Interviewer: The target is glutathione synthase from Chryseobacterium, possibly just one domain of it: MLNRNFTKAEFILNNENQYQLEFSIKEIGQGSNLTVERKNENGEYETIQAMITRLNDQIFIKWSEPFDGRLIFEK

The starting nanobody, numbered sequentially along its chain, is: QVQLQESGGGLVQAGGSLRLSCAAAGRTSSILGMGWFRQAPGKEREFVGTMNWKGDRAYYADSVKGRFIISRDNAKNTVYLQMNSLKPEDTAVYYCAADAYDSDGLRPRRYWGQGTQVTVSS

A model of the two together, with the target as the first chain:
Amino acid sequence: MLNRNFTKAEFILNNENQYQLEFSIKEIGQGSNLTVERKNENGEYETIQAMITRLNDQIFIKWSEPFDGRLIFEK
Amino acid sequence: QVQLQESGGGLVQAGGSLRLSCAAAGRTSSILGMGWFRQAPGKEREFVGTMNWKGDRAYYADSVKGRFIISRDNAKNTVYLQMNSLKPEDTAVYYCAADAYDSDGLRPRRYWGQGTQVTVSS
């Protein structure tokens, strides 16, 4: 399992009024075994049920607010 | 396709306040939200806060929660950052950002202003 840290700064607001991250399939694979974790106030990671969508060669992680966290994935 | 201009930076003593402004021009009808980032010397640009264009949702970095407030002038395509209880560690160049569609795509991208310096002395 690989991971990719991200921060609030990386989220961009979309036309669904949600905050999204964008990753290429080249970077994270097809997304078939993808886990999104949010860093809580204690610095611990917790799994969340973020919306994951795919368009062309890109995978989008969508949430109601920007957050610090990590993506856990297999290529 | 969106141009942003920050203003209101300057020198202020710790404990003081400043209000930054960011005026948007160009394809402003495509703006989805606006926010603020900052960059201190030798550091990476850091998130300060963001607001959706409707103005009913705002999110802040933990280091500024309760001290900084983002607000918007509905009539003028302008967003503000009210900075209260300023600390020396708030010293940075402050950048306005807008998330907006480009004209070709259905895909949002981020546009940046040129920045305004804020210096907080002890």

Designer: Every structure and effect here is computed by a prediction model rather than measured.

Interviewer: The first trial changes the binder's tyrosine 59 to asparagine and arginine 110 to glutamate. Tyr59, in CDR2, rests against the target's Tyr19, Glu65 and Pro66 and hydrogen-bonds to the Ser64 backbone. Arg110, in CDR3, bonds to the target backbone at Ala9 and Phe11 and touches Ile12. Is the variant a stronger or weaker binder?

Designer: Much weaker, by prediction, with no reliable binding mode. Asparagine lacks the ring's broad surface, and glutamate cannot donate arginine's hydrogen bonds. Either could be responsible.

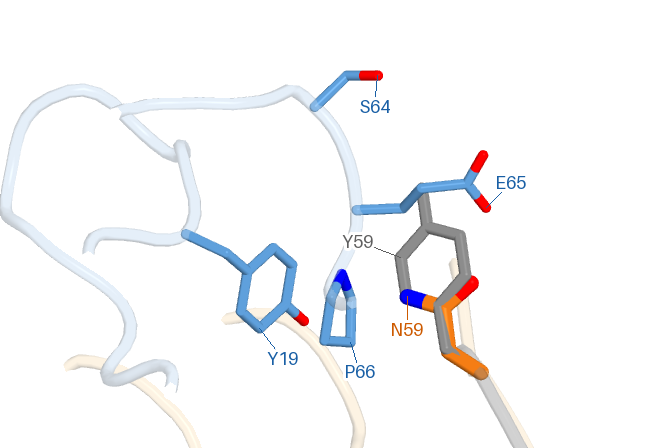
Tyrosine 59 to asparagine, overlaid on the earlier pose near Tyr19, Ser64, Glu65 and Pro66, with the old side chain gray, the new one orange and target residues blue. Dashes in these pictures mark polar contacts in a single prediction; the text follows the consensus of the predictions, so the two can differ.

Interviewer: The binder's Arg57, in CDR2, hydrogen-bonds to the target's Asn17 and the backbones of Asn17 and Ser64. Would arginine 57 to serine make the binder better?

Designer: Yes, it is predicted to, and this becomes the running best. Ser57 makes no lasting contact, but the binder's Asn52, Lys54 and Tyr101 gain packing against the target's Leu13, Asn17 and Asn14, respectively. Removing the long side chain may let the loops settle closer.

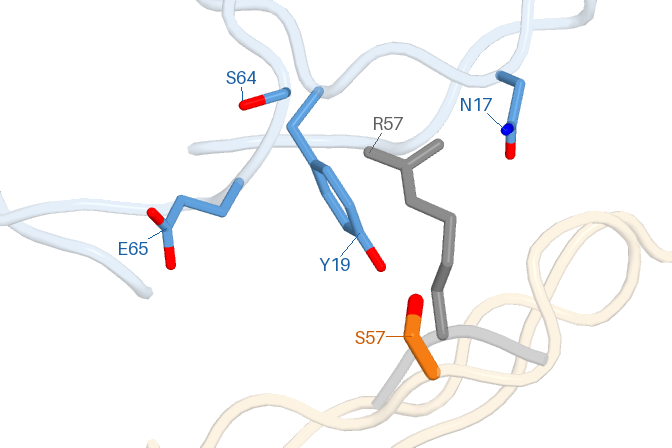
Arginine 57 to serine, with the target's Asn17, Tyr19, Ser64 and Glu65.

Interviewer: In CDR3, Asp99 lies against the target's Ile12 and Leu13 and bonds to the Leu13 backbone. Explain what aspartate 99 to tyrosine does to binding.

Designer: It severely impairs predicted binding, leaving no trustworthy placement. A large ring probably cannot fit where the short carboxylate meets the target's backbone.

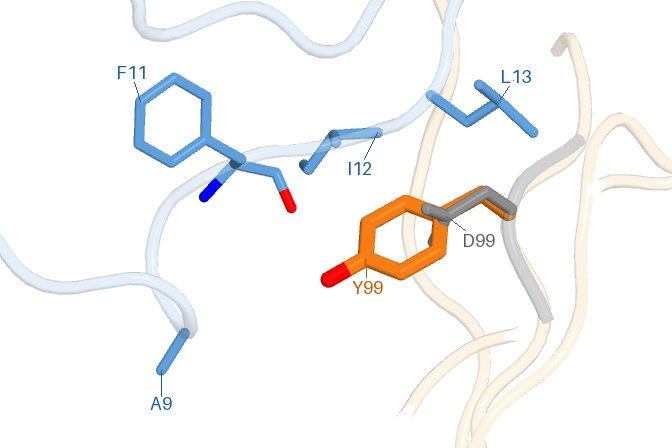
Aspartate 99 to tyrosine, overlaid on the earlier pose beside the target's Ala9, Phe11, Ile12 and Leu13.

Interviewer: Arg107, also in CDR3, packs and forms a salt bridge with the target's Glu22. What happens when the binder carries arginine 107 to isoleucine?

Designer: Predicted binding stays about level, so the running best stands. Ile107 leans on the target's Leu55 and Phe60 instead, while the binder's Tyr60 loses a backbone hydrogen bond to the target's Lys8. Hydrophobic packing may offset the missing salt bridge.

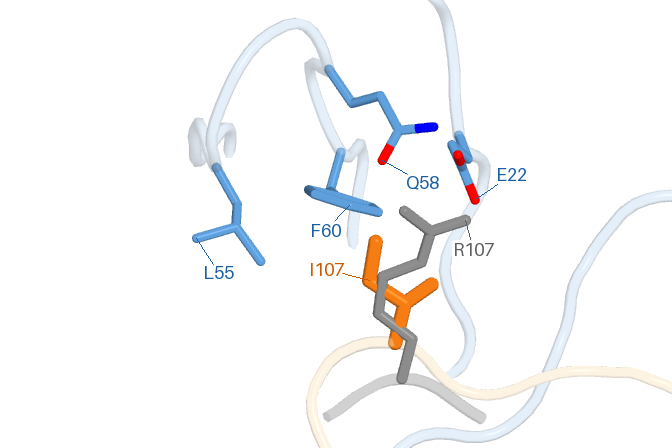
Arginine 107 to isoleucine, with the target's Glu22, Leu55, Gln58 and Phe60.

Interviewer: Now take aspartate 99 to leucine with proline 108 to leucine. Asp99 holds the Leu13 backbone, and Pro108, in CDR3, nestles among the target's Ile12, Leu13, Asn14 and Gln20. How does this stack up against the running best?

Designer: Far behind in the prediction, without a dependable pose. Leucine cannot accept Asp99's hydrogen bond, and losing proline may loosen the loop, but the effects cannot be separated.

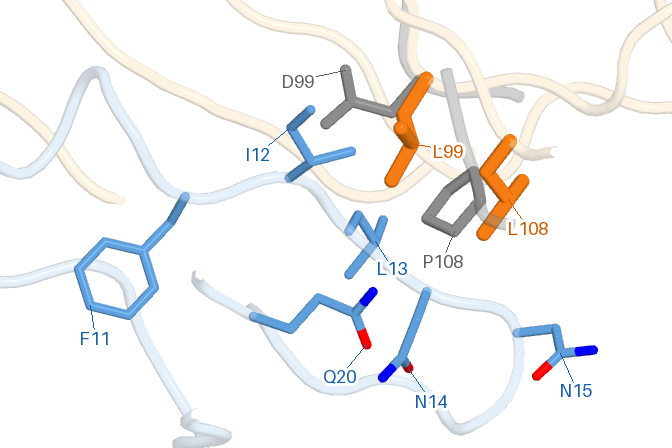
Proline 108 and aspartate 99 to leucine, overlaid on the earlier pose near the target's Phe11 through Asn15 and Gln20.

Interviewer: The binder's Gly33, in CDR1, only grazes the target's Leu13. Verdict on glycine 33 to threonine?

Designer: Highly detrimental, as modelled, and the complex becomes uncertain. So faint a contact explains little, though there may be no room for a side chain, or the loop may need glycine's backbone freedom.

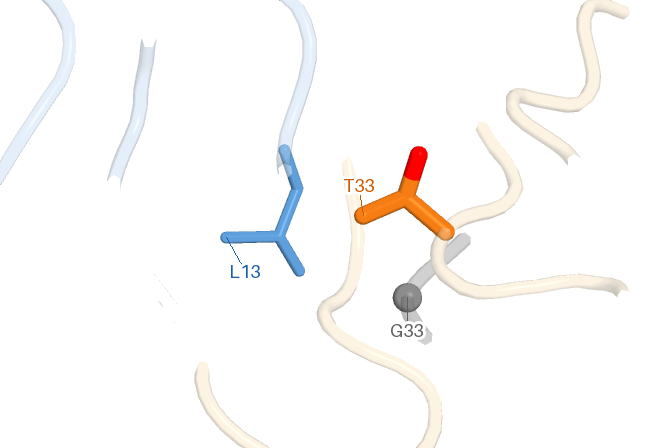
Glycine 33 to threonine, beside the target's Leu13.

Interviewer: The binder's Tyr59 still covers the target's Tyr19, Glu65 and Pro66. Is the tyrosine 59 to valine variant stronger or weaker than the running best?

Designer: It is predicted to be far weaker. Val59 keeps Glu65 and Pro66 but misses Tyr19. The binder's Phe47 gains Pro66, while its Tyr101 loses Asn14 and its Pro108 loses Leu13. Valine seems too short to span this patch.

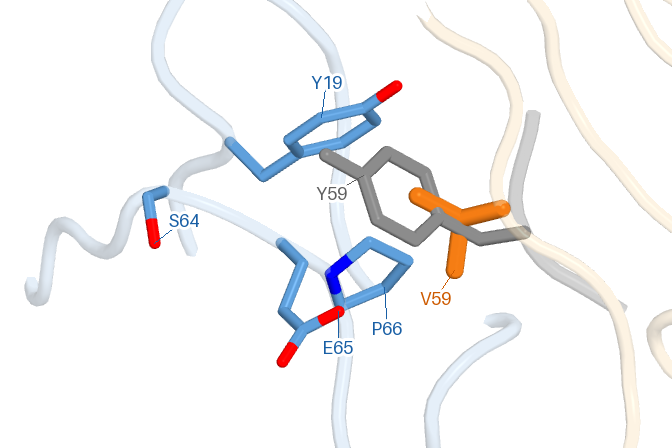
Tyrosine 59 to valine, with the target's Tyr19, Ser64, Glu65 and Pro66.

Interviewer: Would arginine 110 to proline improve the binder? That arginine bonds to the target's Ala9 and Phe11 backbone and lies along Ile12.

Designer: Probably not; predicted binding is much worse, with no convincing arrangement. Proline offers no hydrogen-bond donor, which likely costs those backbone links, and it may also bend CDR3.

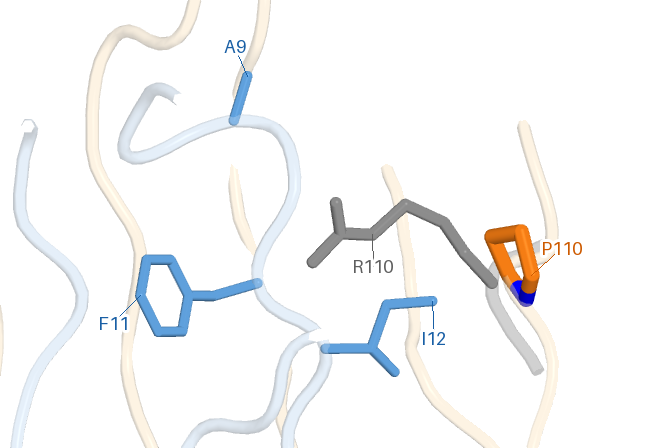
Arginine 110 to proline, overlaid on the earlier pose near the target's Ala9, Phe11 and Ile12.

Interviewer: Asp99 grips the target's Leu13 backbone, while Tyr101, further along CDR3, touches Asn14 and Asn15 and hydrogen-bonds to Asn15. What do aspartate 99 to alanine and tyrosine 101 to lysine do together?

Designer: They sharply impair computed binding, and the docking is unreliable. Lysine could contribute, but every replacement of Asp99 so far accompanies a large loss, even small alanine. That suggests the carboxylate matters, beyond its size.

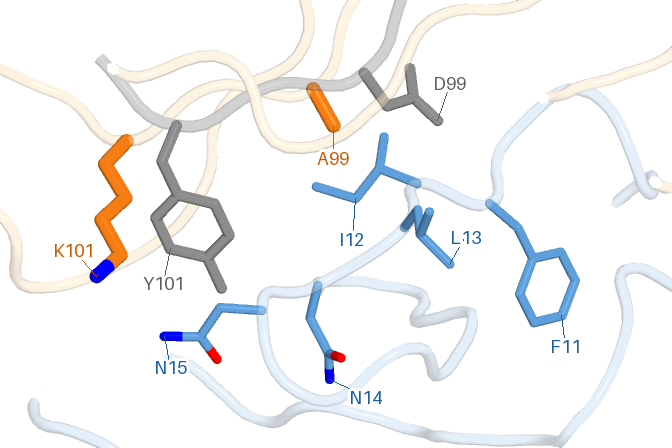
Aspartate 99 to alanine and tyrosine 101 to lysine, with the target's Phe11 through Asn15.

Interviewer: What happens with tyrosine 59 to phenylalanine plus arginine 109 to lysine? Tyr59 spans the target's Tyr19, Glu65 and Pro66, and Arg109, in CDR3, just brushes Ile12.

Designer: Predicted binding improves, and both mutations carry forward. Phe59 keeps all those partners, Lys109 has no stable contact, and the binder's Phe47 now reaches Pro66. Given the valine result, the ring appears important and its hydroxyl dispensable, though neither mutation can take the credit alone.

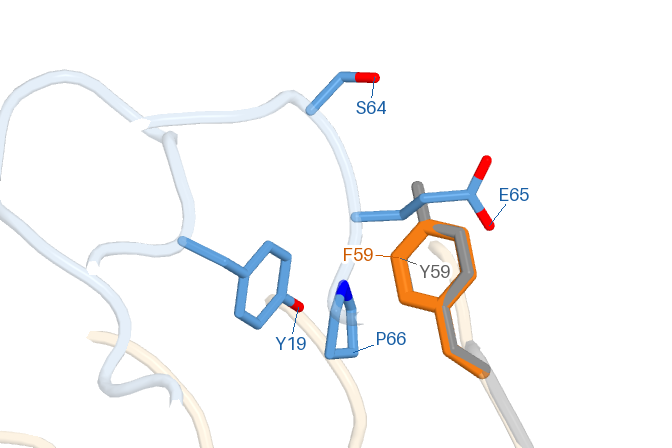
Tyrosine 59 to phenylalanine, with the target's Tyr19, Ser64, Glu65 and Pro66.

Interviewer: The binder's Tyr101 touches the target's Asn14 and bonds to Asn15, and Arg107 pairs with Glu22. How does tyrosine 101 to histidine with arginine 107 to lysine compare?

Designer: Roughly level in the prediction, so neither is kept. His101 retains only packing against Asn15. Lys107 preserves the salt bridge and adds a hydrogen bond to the target's Gln58. A loss and a gain may cancel, or both may matter little.

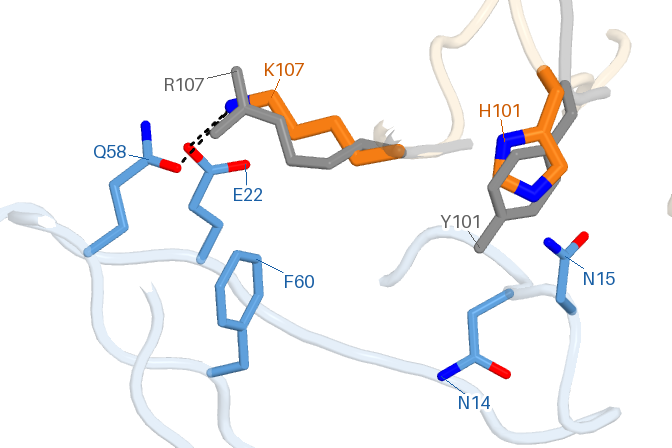
Arginine 107 to lysine and tyrosine 101 to histidine, with the target's Asn14, Asn15, Glu22, Gln58 and Phe60.

Interviewer: Verdict on arginine 107 to isoleucine in the present running best, where the arginine still pairs with the target's Glu22?

Designer: Neutral again, as predicted, and it is not adopted. Ile107 meets the target's Leu55 and Phe60, while the binder's Phe47 loses Pro66. This position apparently accepts either charge pairing or nonpolar contact.

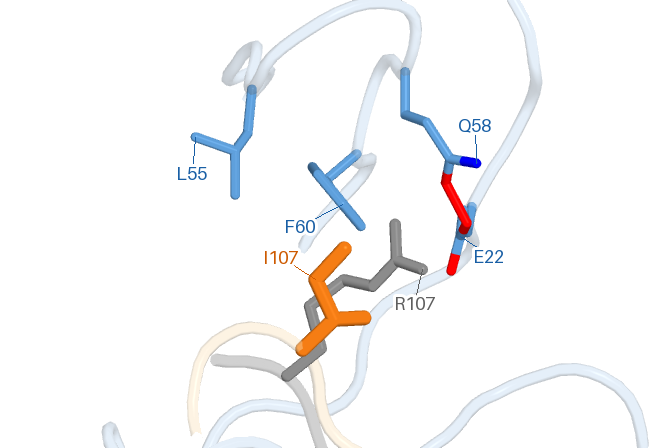
Arginine 107 to isoleucine, near the target's Glu22, Leu55, Gln58 and Phe60.

Interviewer: Leu32, in CDR1, sits against the target's Leu13, Asn14 and Asn15, while Leu106, in CDR3, has no consistent partner. Do leucine 32 to asparagine and leucine 106 to proline give a stronger or weaker binder?

Designer: Stronger, by prediction, making a new running best. Asn32 keeps the packing and adds a hydrogen bond to the Leu13 backbone, and Pro106 makes no regular contact. The binder's Thr50 gains Pro66, its Pro108 gains Gln20, and its Gly55 backbone bonds to Asn17. An amide plausibly suits this polar stretch, and proline may stiffen CDR3, but their shares are unknown.

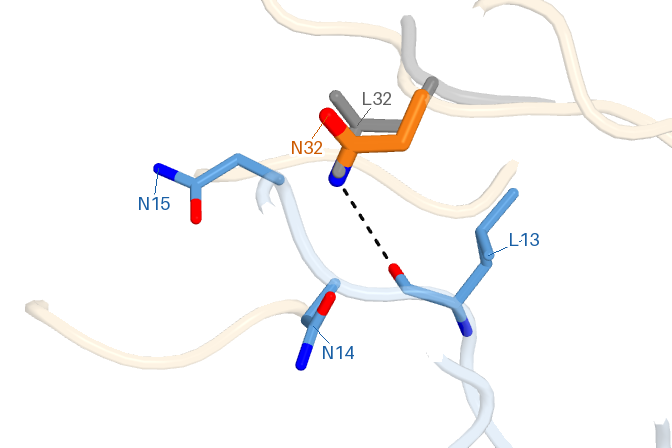
Leucine 32 to asparagine, with the target's Leu13, Asn14 and Asn15.

Interviewer: Asn52, in CDR2, touches the target's Leu13 and bonds to Asn17. Arg107 contacts the target's Phe60 and pairs with Glu22. Would asparagine 52 to threonine with arginine 107 to lysine help?

Designer: Yes, predicted binding improves, and both stay. Thr52 fits against Leu13, Asn17 and Tyr19, and Lys107 keeps arginine's contacts while bonding to Gln58. The binder's Thr50 gains a hydrogen bond to Tyr19, and its Lys54 trades packing on Asn17 for a backbone bond, replacing Gly55's. Threonine's methyl group may suit the partly hydrophobic site, although neither mutation is isolated.

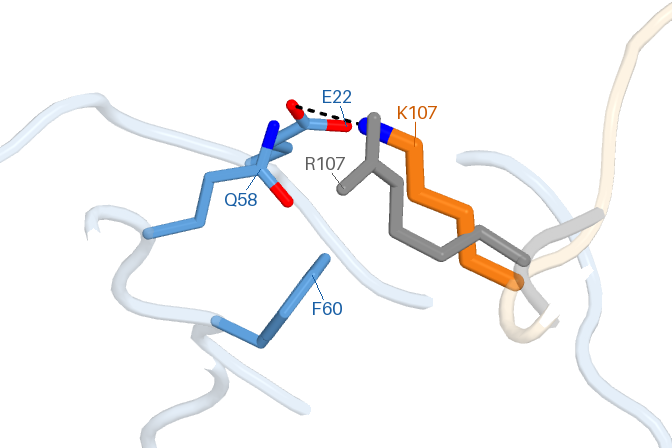
Arginine 107 to lysine, with the target's Glu22, Gln58 and Phe60.

Interviewer: Thr52 now sits among the target's Leu13, Asn17 and Tyr19. Explain what threonine 52 to tryptophan does.

Designer: It greatly impairs modelled binding. Trp52 keeps Leu13 and Tyr19 but exchanges Asn17 for Pro66. The binder's Lys54 gains contacts with Leu13 and Asn17, its Asn32 swaps packing on Asn14 and Asn15 for a hydrogen bond to Asn15, and its Phe47 leaves Lys8. The bulky ring probably pushes the binder out of position.

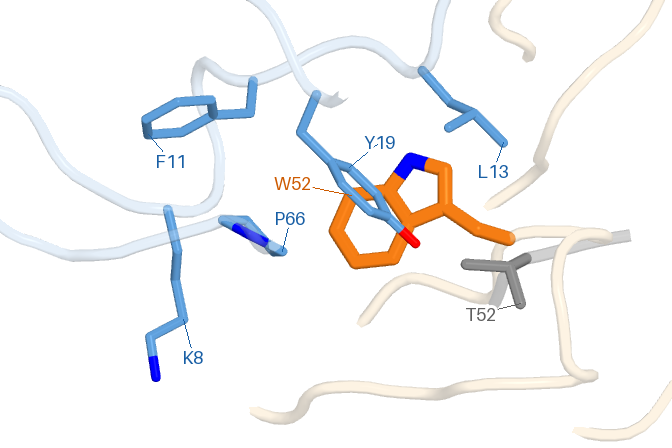
Threonine 52 to tryptophan, with the old binder overlaid on the new pose near the target's Lys8, Phe11, Leu13, Tyr19 and Pro66.

Interviewer: The binder's Thr50 bonds to the target's Tyr19 and packs against it and Pro66. Arg110 still holds the Ala9 and Phe11 backbone. What happens with threonine 50 to valine and arginine 110 to tyrosine?

Designer: Predicted binding deteriorates badly, and no credible pose emerges. Valine removes the bonding hydroxyl, and tyrosine is unlikely to reproduce arginine's backbone bonds. The Arg110 change is suspect after the proline result, but valine may contribute too.

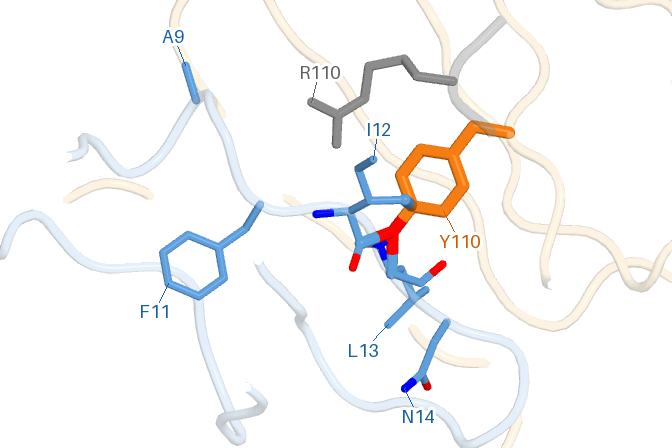
Arginine 110 to tyrosine, with the target's Ala9 and Phe11 through Asn14.

Interviewer: Which design is best overall?

Designer: The one carrying Asn32, Thr52, Ser57, Phe59, Pro106, Lys107 and Lys109. It has a confidently modelled interface and is predicted to bind far better than the start: QVQLQESGGGLVQAGGSLRLSCAAAGRTSSINGMGWFRQAPGKEREFVGTMTWKGDSAFYADSVKGRFIISRDNAKNTVYLQMNSLKPEDTAVYYCAADAYDSDGPKPKRYWGQGTQVTVSS

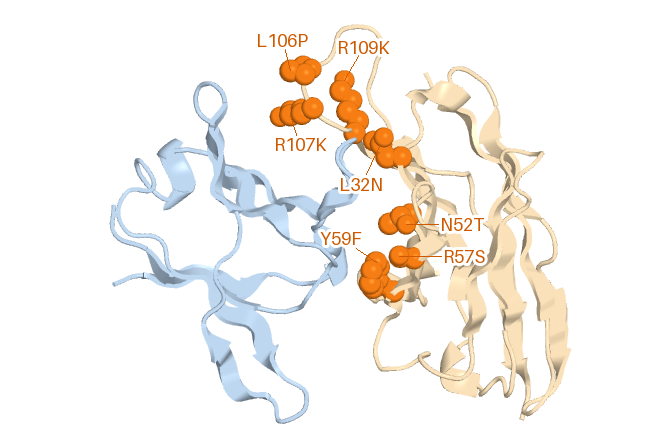
The whole final complex, with the target pale blue, the binder pale orange and side chains that differ from the start as orange spheres.

Interviewer: What does this target want from a binder?

Designer: The predictions favor hydrogen bonds to its exposed backbone from Ala9 to Leu13, supplied by the binder's Arg110, Asp99 and Asn32, with Pro108 packed alongside and Tyr101 at Asn15. They favor an aromatic ring at binder position 59 across the target's Tyr19, Glu65 and Pro66, compact threonines at 50 and 52, and a small residue at 57. Position 107 is more forgiving, taking a positive charge for Glu22 or a hydrophobe for Leu55 and Phe60. In the framework, Phe37, Phe47, Tyr60 and Asp62 meet the target's Lys8 and Ala9, though none is varied here. The predictions argue against replacing Asp99 or Arg110, removing the ring at 59, adding a side chain at Gly33, or putting a bulky one at 52.